User: The target is the bacterial molybdopterin synthase subunit MoaD: MTAMVHIHLVHRQHTDGNKTVEVNGDTVGRALADLIRQYPAMEKELFDKKGGLHGHIEIYLNAESAFPGELEKPVAPGDDIQIITFLAGG

The starting antibody Fv is: VH: EVQLQQSGAELVKPGASVKLSCKASGYSLNDSFIYWVKQRPGQGPEWIGEINYNKVIAKFNEKFKSKATLTVDKSSSTAYIQLSSLTSEDSAVYYCSSKWWDIETNEMKDYWGQGTTLTVSS VL: DVVMTQTPKFLLVSAGDRVTITCKASQSVLNDVAWYQQKPGQSPKLLIYYASIRYTGVPDRFTGSGYGTDFTFTISAVQAEDLAVYFCQQDTQDPVTFGGGTKLEIK

Structure prediction before any mutation:
């Protein structure tokens, strides 16, 4: 059972140009861990050294913000997880 | 300055193949993707596919999968599209485009070649 | 494939008029929608990306908005140099798809 992670353009060089990545995981945290298993370079893009999401990373789950407690939010098959990088001046 | 310089117009017969080029200058293709777009007169563009320059991995719109082949030559910073089994439906302007996120300025960069007109005529 | 239905197909307006163009996606494309300007004989030029962000150097009379399926592009006060065809594009799902275009003419 898979969900879909939507990759912002800033990160697509780390996913071989793929705009979406199918992931396994029943929480956002586990889904992102599966993304990193497939594309290890994404770890530093998403997480700081303490294991928390970088402050400029926003996670949307089915078009709704997952903040706060992003990583614990439950994920169902067919869900959409959008990674949004905060854009300066935007 | 970033430029994508495309090869000149082509007039070809039905059934032939043609190879169009897109030379990049002013930046390294190693950090970008080259997109190919078909546009017929009076119509919106159609995305043919893209090639990851660094990994040399191509993705295609299913519509064009048997029509187009995408390649790169890293030494000359040139991307190519080869179109096979040409018909009049292939007559169009073909664009290459490159798009990436500039981490230092935190903004998108988007560049297009000038286009190559392909005419398939009996 | 995501179908981007763009309206209107044609506009004839006066300089200074407000122009509104819409695109409706056949399924959600989140916010990865761009708007392009194509002047006669030229390649497309990016105006707006991620639905609402102006590309570098684009005048602020050009704006965009939307999320999901409904997207709007606006020119607040049209100038003669804005004569062009305008296209929306979604880049959320492969294949990348474009709207059919809106031809803008100025009297």
């Amino acid at each position: 059972m898979t969900a879909m992670v939507h990759i912002h353009l800033v990160h697509r060089q780390h996913t071989d140009g793929n705009k979406t990545v199918e992931v396994n995981g029943d929480t956002v945290g586990r889904a992102l861990a599966d993304l990193i298993r497939q594309y290890p370079a994404m770890e530093k893009e998403l997480f700081d050294k303490k294991g928390g999401l970088h402050g400029h990373i926003e996670i949307y789950l089915n078009a709704e913000s997952a903040f706060p407690g992003e990583l614990e939010k439950p994920v169902a098959p067919g869900d959409d997880i959008q990674i949004i990088t905060f854009l300066a001046g935007g | 300055e970033v430029q994508l310089q495309q090869s000149g117009a082509e007039l070809v017969k039905p059934g032939a193949s043609v190879k169009l080029s897109c030379k990049a200058s002013g930046y390294s293709l190693n950090d970008s993707f080259i997109y190919w777009v078909k546009q017929r007169p009076g119509q919106g563009p159609e995305w043919i596919g893209e090639i990851n320059y660094n990994k040399v991995i191509a993705k295609f719109n299913e519509k064009f999968k048997s029509k187009a082949t995408l390649t790169v030559d890293k030494s000359s910073s040139t991307a190519y599209i080869q179109l096979s089994s040409l018909t009049s439906e292939d007559s169009a302007v073909y664009y290459c485009s490159s798009k990436w996120w500039d981490i230092e300025t935190n903004e998108m960069k988007d560049y297009w070649g000038q286009g190559t007109t392909l005419t398939v005529s009996s | 494939d995501v179908v981007m239905t763009q309206t209107p197909k044609f506009l004839l307006v006066s300089a200074g008029d407000r122009v509104t163009i819409t695109c409706k996606a056949s399924q959600s494309v989140l916010n990865d929608v761009a708007w392009y300007q194509q002047k006669p004989g030229q390649s497309p030029k990016l105006l707006i990306y991620y639905a609402s962000i102006r590309y570098t150097g684009v005048p602020d009379r050009f704006t965009g908005s939307g999320y999901g399926t409904d997207f709007t592009f606006t020119i607040s006060a049209v100038q003669a140099e804005d004569l062009a065809v305008y296209f929306c594009q979604q880049d959320t799902q492969d294949p990348v798809t474009f709207g059919g275009g809106t031809k803008l003419e100025i009297k």

Advisor: All structures here are modelled, and every binding effect is a prediction, not a measurement.

User: Numbering sequentially along the heavy (H:) and light (L:) chains, with target residues unprefixed, is binding gained or reduced with H:K59L and H:N106F?

Advisor: Reduced, by prediction. These mutations put hydrophobic side chains into CDR-H2 and CDR-H3, but neither the start nor the variant has a reliable pose, so contacts cannot explain the drop. The start remains the current lead.

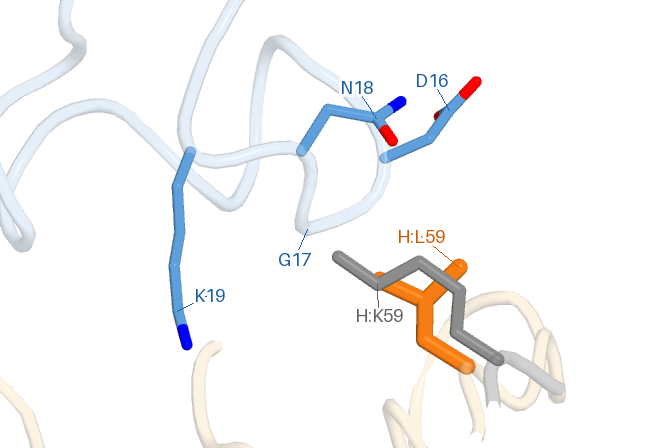
H:K59L is shown with the old side chain gray, the new one orange, and target D16, G17, N18 and K19 blue. Only one of the repeated predictions is pictured each time, with dashes for its possible hydrogen bonds; a bond that most other predictions lack is treated as absent in the text.

User: Characterise the effect of L:Y50N on binding.

Advisor: Unfavourable: predicted binding suffers. A small amide replaces a CDR-L2 aromatic ring, with no dependable pose to interpret.

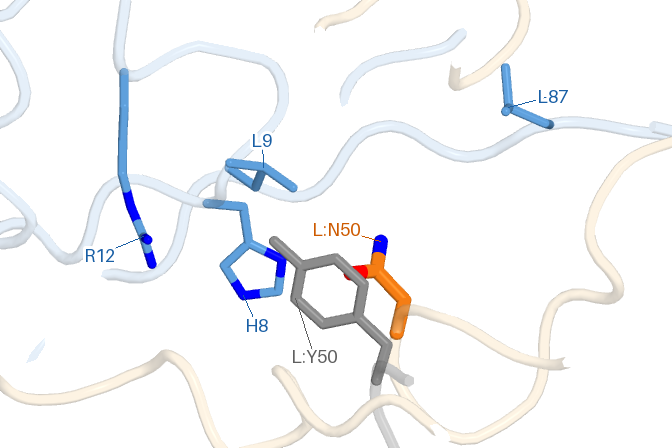
L:Y50N is shown with target H8, L9, R12 and L87.

User: Is L:Y50E tolerated without loss of affinity?

Advisor: No, modelled affinity falls. Placement remains uncertain, but acid and amide both fare worse than tyrosine, which stays.

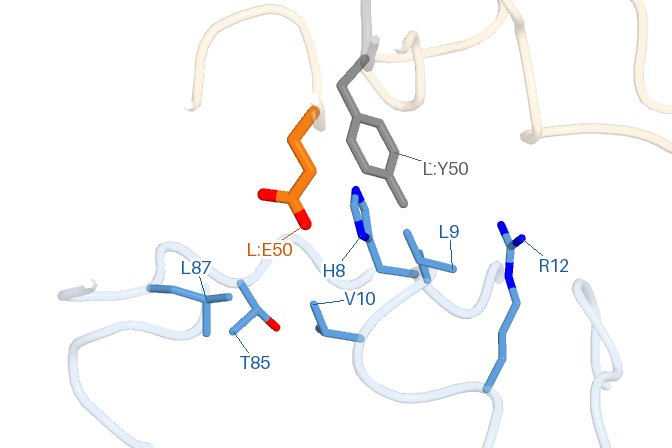
L:Y50E is shown with target H8, L9, V10, R12, T85 and L87.

User: Can I combine H:K59G, H:I103L, L:L30D and L:D91P without losing binding?

Advisor: No, binding is expected to drop. Four loops change together without yielding a trustworthy pose, so the cause is unclear.

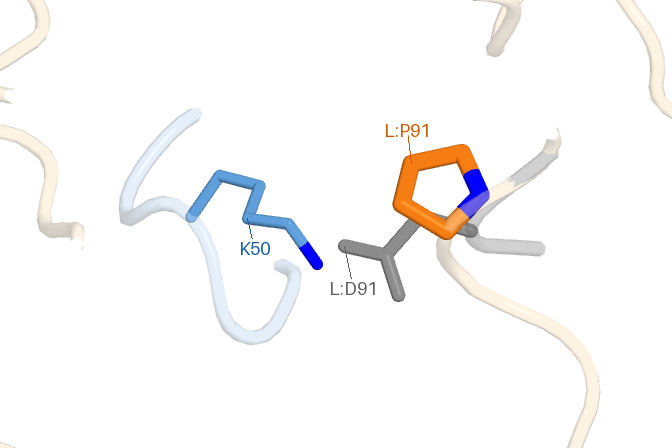
L:D91P is shown near target K50, with the old binder laid onto the new pose.

User: Classify the variant with H:K55P, H:K99F, L:L30M and L:I53L.

Advisor: Affinity-reducing, as computed. It removes two heavy-chain positive charges and exchanges two light-chain hydrophobic residues. Docking is too uncertain to say why, and the start is kept.

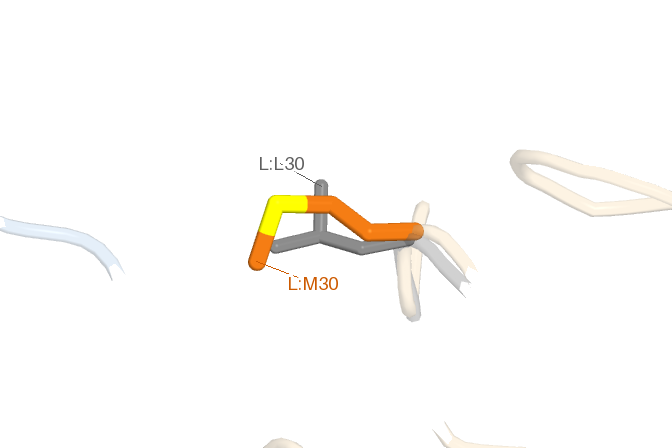
L:L30M is shown with the old binder laid onto the new pose and no target residue close enough to draw.

User: Is binding gained or reduced with H:N52L?

Advisor: Gained, by a large predicted margin. The antibody now adopts a credible pose, with this CDR-H2 leucine against Q13 and D16. Leucine plausibly suits the carbon portions of those polar residues, without the cost of burying an amide. This becomes the current lead.

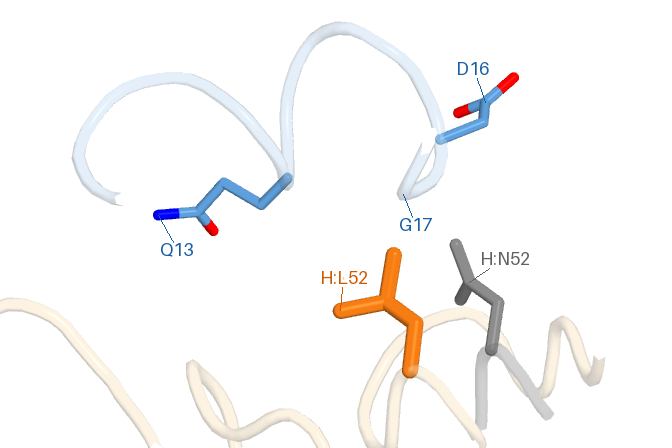
H:N52L is shown with target Q13, D16 and G17.

User: Characterise the effect of H:D31T with H:F33Y.

Advisor: Strongly unfavourable for predicted binding. In CDR-H1, H:31 grazes Q13 either way. H:F33 rests against L9, R12 and G17; tyrosine gives up G17 and hydrogen-bonds to the Q13 backbone. Elsewhere, L:Y50 loses its hydrogen bond to the L9 backbone, and H:K59 switches its own from G17 to N18. Accommodating the hydroxyl may shift the interface, though neither mutation is isolated.

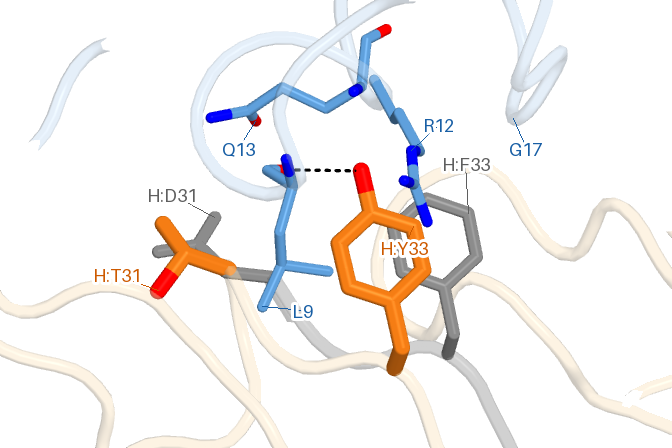
H:F33Y and H:D31T are shown with target L9, R12, Q13 and G17.

User: Is L:D91Q tolerated without loss of affinity?

Advisor: No, computed affinity falls sharply. The CDR-L3 aspartate forms a salt bridge with K19, which neutral glutamine merely brushes. L:D94 also stops packing against K19, and L:Y67 loses its hydrogen bond to Q82. The negative charge probably anchors this region.

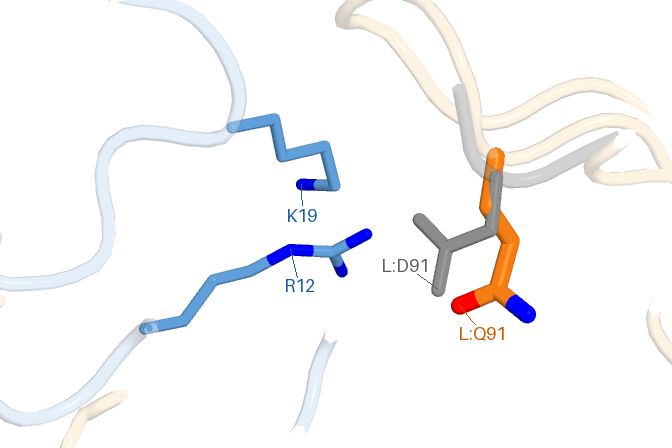
L:D91Q is shown with target R12 and K19.

User: Can I make H:I103T and L:D94N without losing binding?

Advisor: Yes, binding is predicted to improve. H:103, in CDR-H3, only skims V10 before and after. In CDR-L3, L:94 stays against K19, trading a salt bridge for a hydrogen bond. H:K59 now lies against G17 and bonds to N18 instead of the G17 backbone. K19 has other acidic partners, so a neutral amide may suffice, but the credit cannot be divided. Both mutations join the current lead.

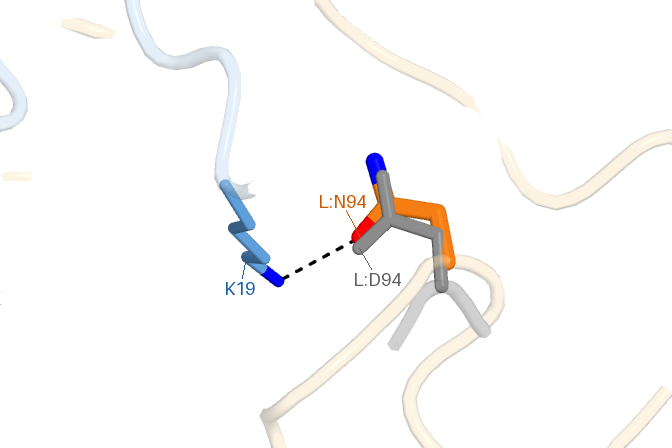
L:D94N is shown with target K19.

User: Classify the variant with H:F33H and L:T92A.

Advisor: About neutral in the predictions. Histidine preserves the ring's contact with L9 and R12 but leaves G17. In CDR-L3, alanine sheds a glancing contact with target H6 and stays marginally near K19 and T20. The current lead is unchanged.

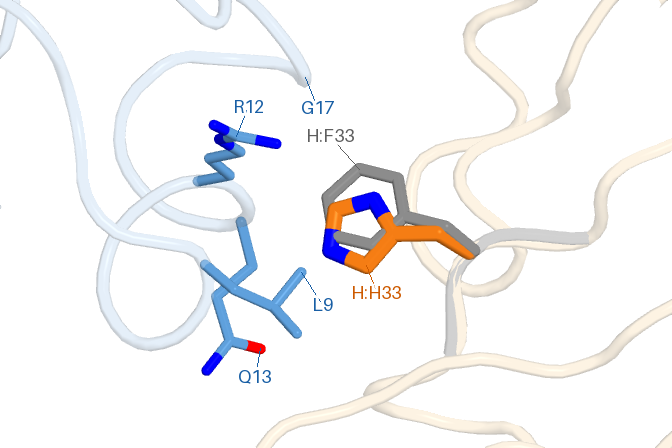
H:F33H is shown with target L9, R12, Q13 and G17.

User: Is binding gained or reduced with H:N106L?

Advisor: Reduced, as modelled. This CDR-H3 asparagine hydrogen-bonds to the F86 backbone. Leucine's side chain cannot, and finds no lasting contact. H:W101 also leaves target H8 and L9, and L:Y50 loses its backbone bond, suggesting that the asparagine helps seat the surrounding loops.

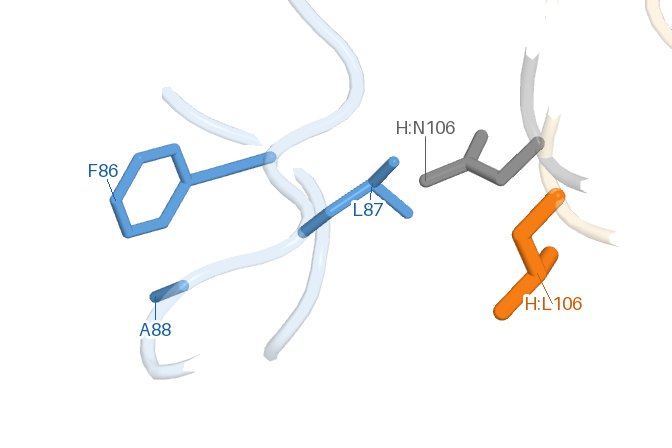
H:N106L is shown with target F86, L87 and A88.

User: Characterise the combined effect of H:D31N, H:F33L, H:I57L and L:Y50W.

Advisor: Very unfavourable: predicted binding suffers badly. H:31 and H:57 keep their contacts, but H:L33 holds L9 while losing R12 and G17. Tryptophan at L:50 retains target H8 and reaches V10, T85 and L87, yet forfeits the L9 backbone bond. H:W101 comes off H8 and L9, and H:K55 loses its bond to the Q13 backbone. The larger ring may crowd the site, although any of the mutations could contribute.

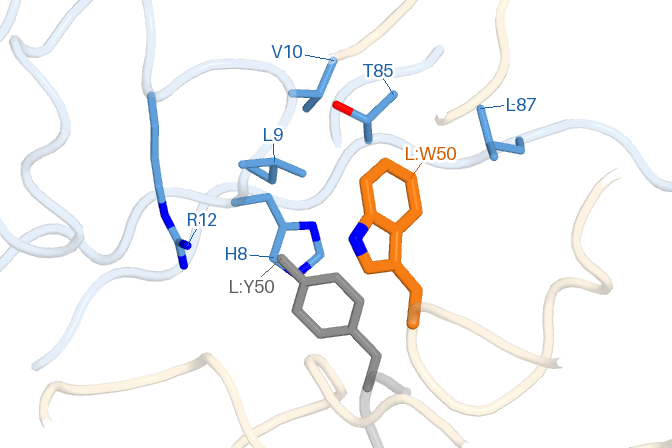
L:Y50W is shown with target H8, L9, V10, R12, T85 and L87.

User: Is H:N106L with L:V96E tolerated?

Advisor: No, much of the predicted affinity is lost. H:106 again loses its F86 bond. In CDR-L3, glutamate forms a salt bridge with K19, which valine hardly reaches, but the H:E50 bridge to K19 disappears, as does the H:K55 bond to Q13. The drop exceeds that of H:N106L alone, perhaps because the added acid displaces an existing partner.

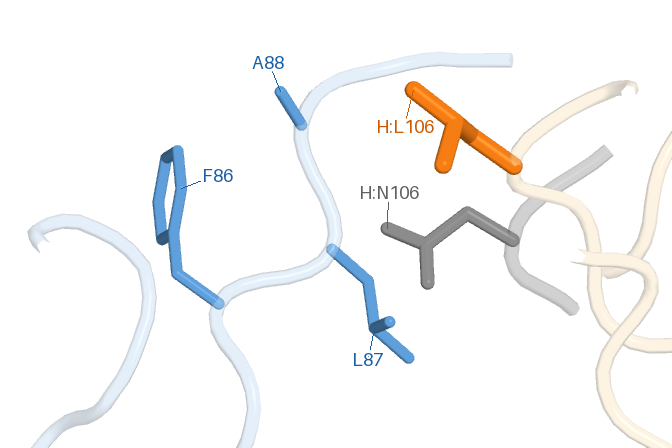
H:N106L is shown beside target F86, L87 and A88.

User: Can I introduce H:F33H, H:N54S, H:D110N and L:T92A without losing binding?

Advisor: Yes, binding is expected to improve. The H:33 ring keeps R12 but leaves L9 and G17, while L:92 remains peripheral. H:S54, in CDR-H2, newly brushes Q13, and H:110, in CDR-H3, has no persistent contact either way. The L:D91 backbone gains a hydrogen bond to R12. Since H:F33H with L:T92A is about neutral, the gain probably involves H:N54S, H:D110N or both, perhaps through loop shape. All four enter the current lead.

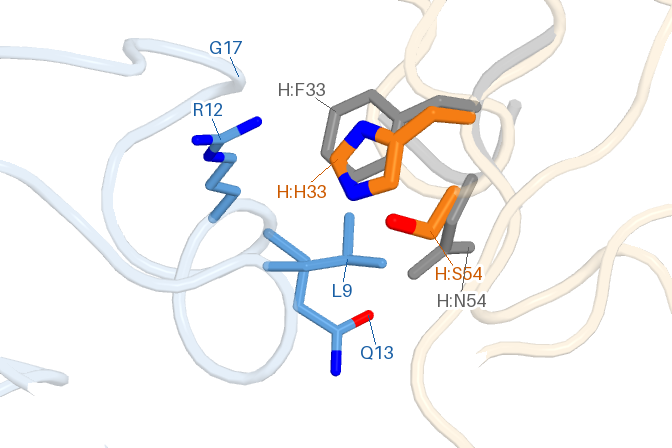
H:F33H and H:N54S are shown with target L9, R12, Q13 and G17.

User: Classify the L:D91H variant.

Advisor: Strongly affinity-reducing, by prediction. The aspartate now forms salt bridges with both R12 and K19, and with histidine no reliable pose remains. As with glutamine, losing the negative charge is the likely reason.

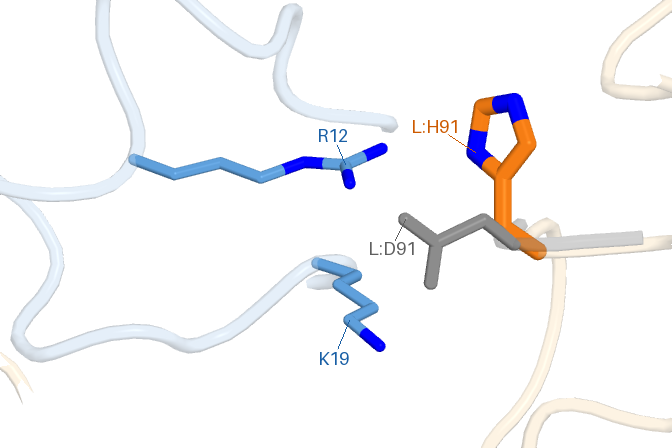
L:D91H is shown with target R12 and K19, the variant laid onto the earlier design's pose.

User: Is binding gained or reduced with H:H33F?

Advisor: Neither; modelled binding is about unchanged. Phenylalanine keeps R12 and recovers L9 and G17 without clear benefit, so either ring seems adequate. Histidine stays.

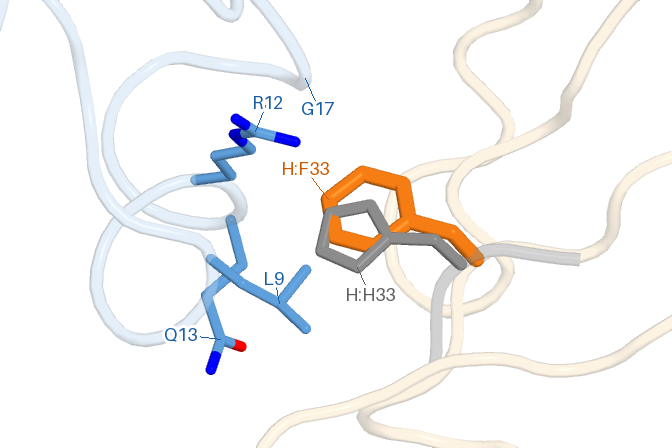
H:H33F is shown with target L9, R12, Q13 and G17.

User: Characterise the effect of H:Y35L, H:N106L, L:D91R and L:N94S.

Advisor: Highly unfavourable for computed binding, and the pose becomes uncertain. In the current lead, H:Y35 grazes K19, H:N106 bonds to the L87 backbone, L:D91 pairs with R12 and K19, and L:N94 bonds to K19. Arginine could repel those basic residues, but this trial does not isolate it.

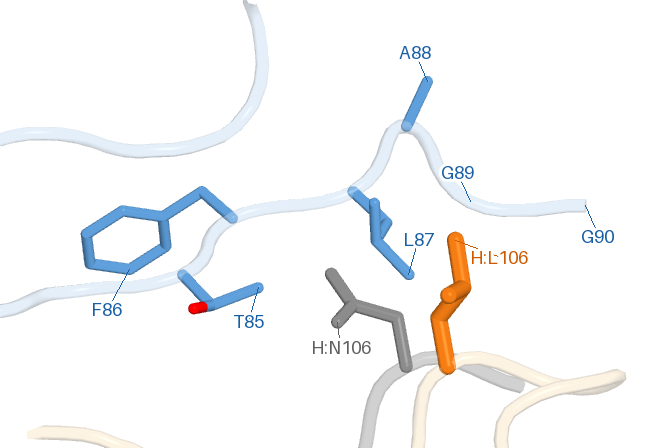
H:N106L is shown with target T85 through G90, the variant laid onto the earlier design's pose.

User: Which design is best overall?

Advisor: The current lead, carrying H:F33H, H:N52L, H:N54S, H:I103T, H:D110N, L:T92A and L:D94N. It has a confidently modelled interface and far better predicted binding than the start.

Its sequence is: VH: EVQLQQSGAELVKPGASVKLSCKASGYSLNDSHIYWVKQRPGQGPEWIGEILYSKVIAKFNEKFKSKATLTVDKSSSTAYIQLSSLTSEDSAVYYCSSKWWDTETNEMKNYWGQGTTLTVSS VL: DVVMTQTPKFLLVSAGDRVTITCKASQSVLNDVAWYQQKPGQSPKLLIYYASIRYTGVPDRFTGSGYGTDFTFTISAVQAEDLAVYFCQQDAQNPVTFGGGTKLEIK

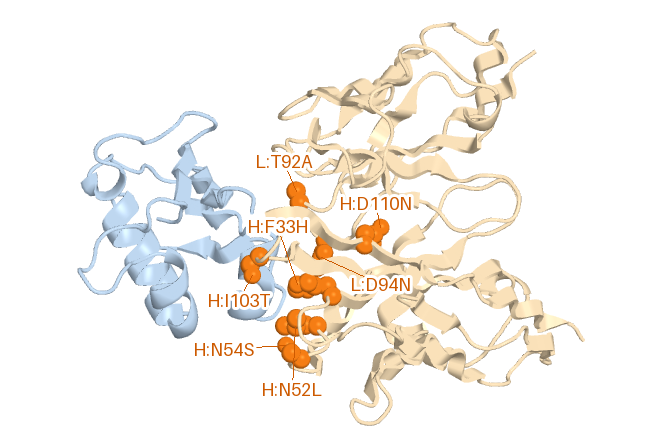
The final complex is shown with the target pale blue, the binder pale orange, and side chains that differ from the start as orange spheres.

User: What does this target want from a binder?

Advisor: The predictions favour leucine at H:52 against Q13 and D16, aspartate at L:91 facing R12 and K19, and asparagine at H:106 to bond with the backbone around F86 and L87. H:33 accepts phenylalanine or histidine against R12.

In the final model, L:D32 also pairs with R12, while H:E50 and L:N94 hold K19. The aromatic H:W101 covers target H8, L9 and V10, and L:Y50 bonds to the L9 backbone. H:K55, H:I57 and H:K59 line the stretch from Q13 to N18, and L:L30, L:N31 and L:Y67 meet Q82. Most of these supporting roles are inferred from contacts alone.

The predictions argue against removing the L:91 charge, making H:106 hydrophobic or replacing L:Y50. With less certainty, because they come alongside other mutations, they also disfavour tyrosine at H:33 and an extra acid at L:96.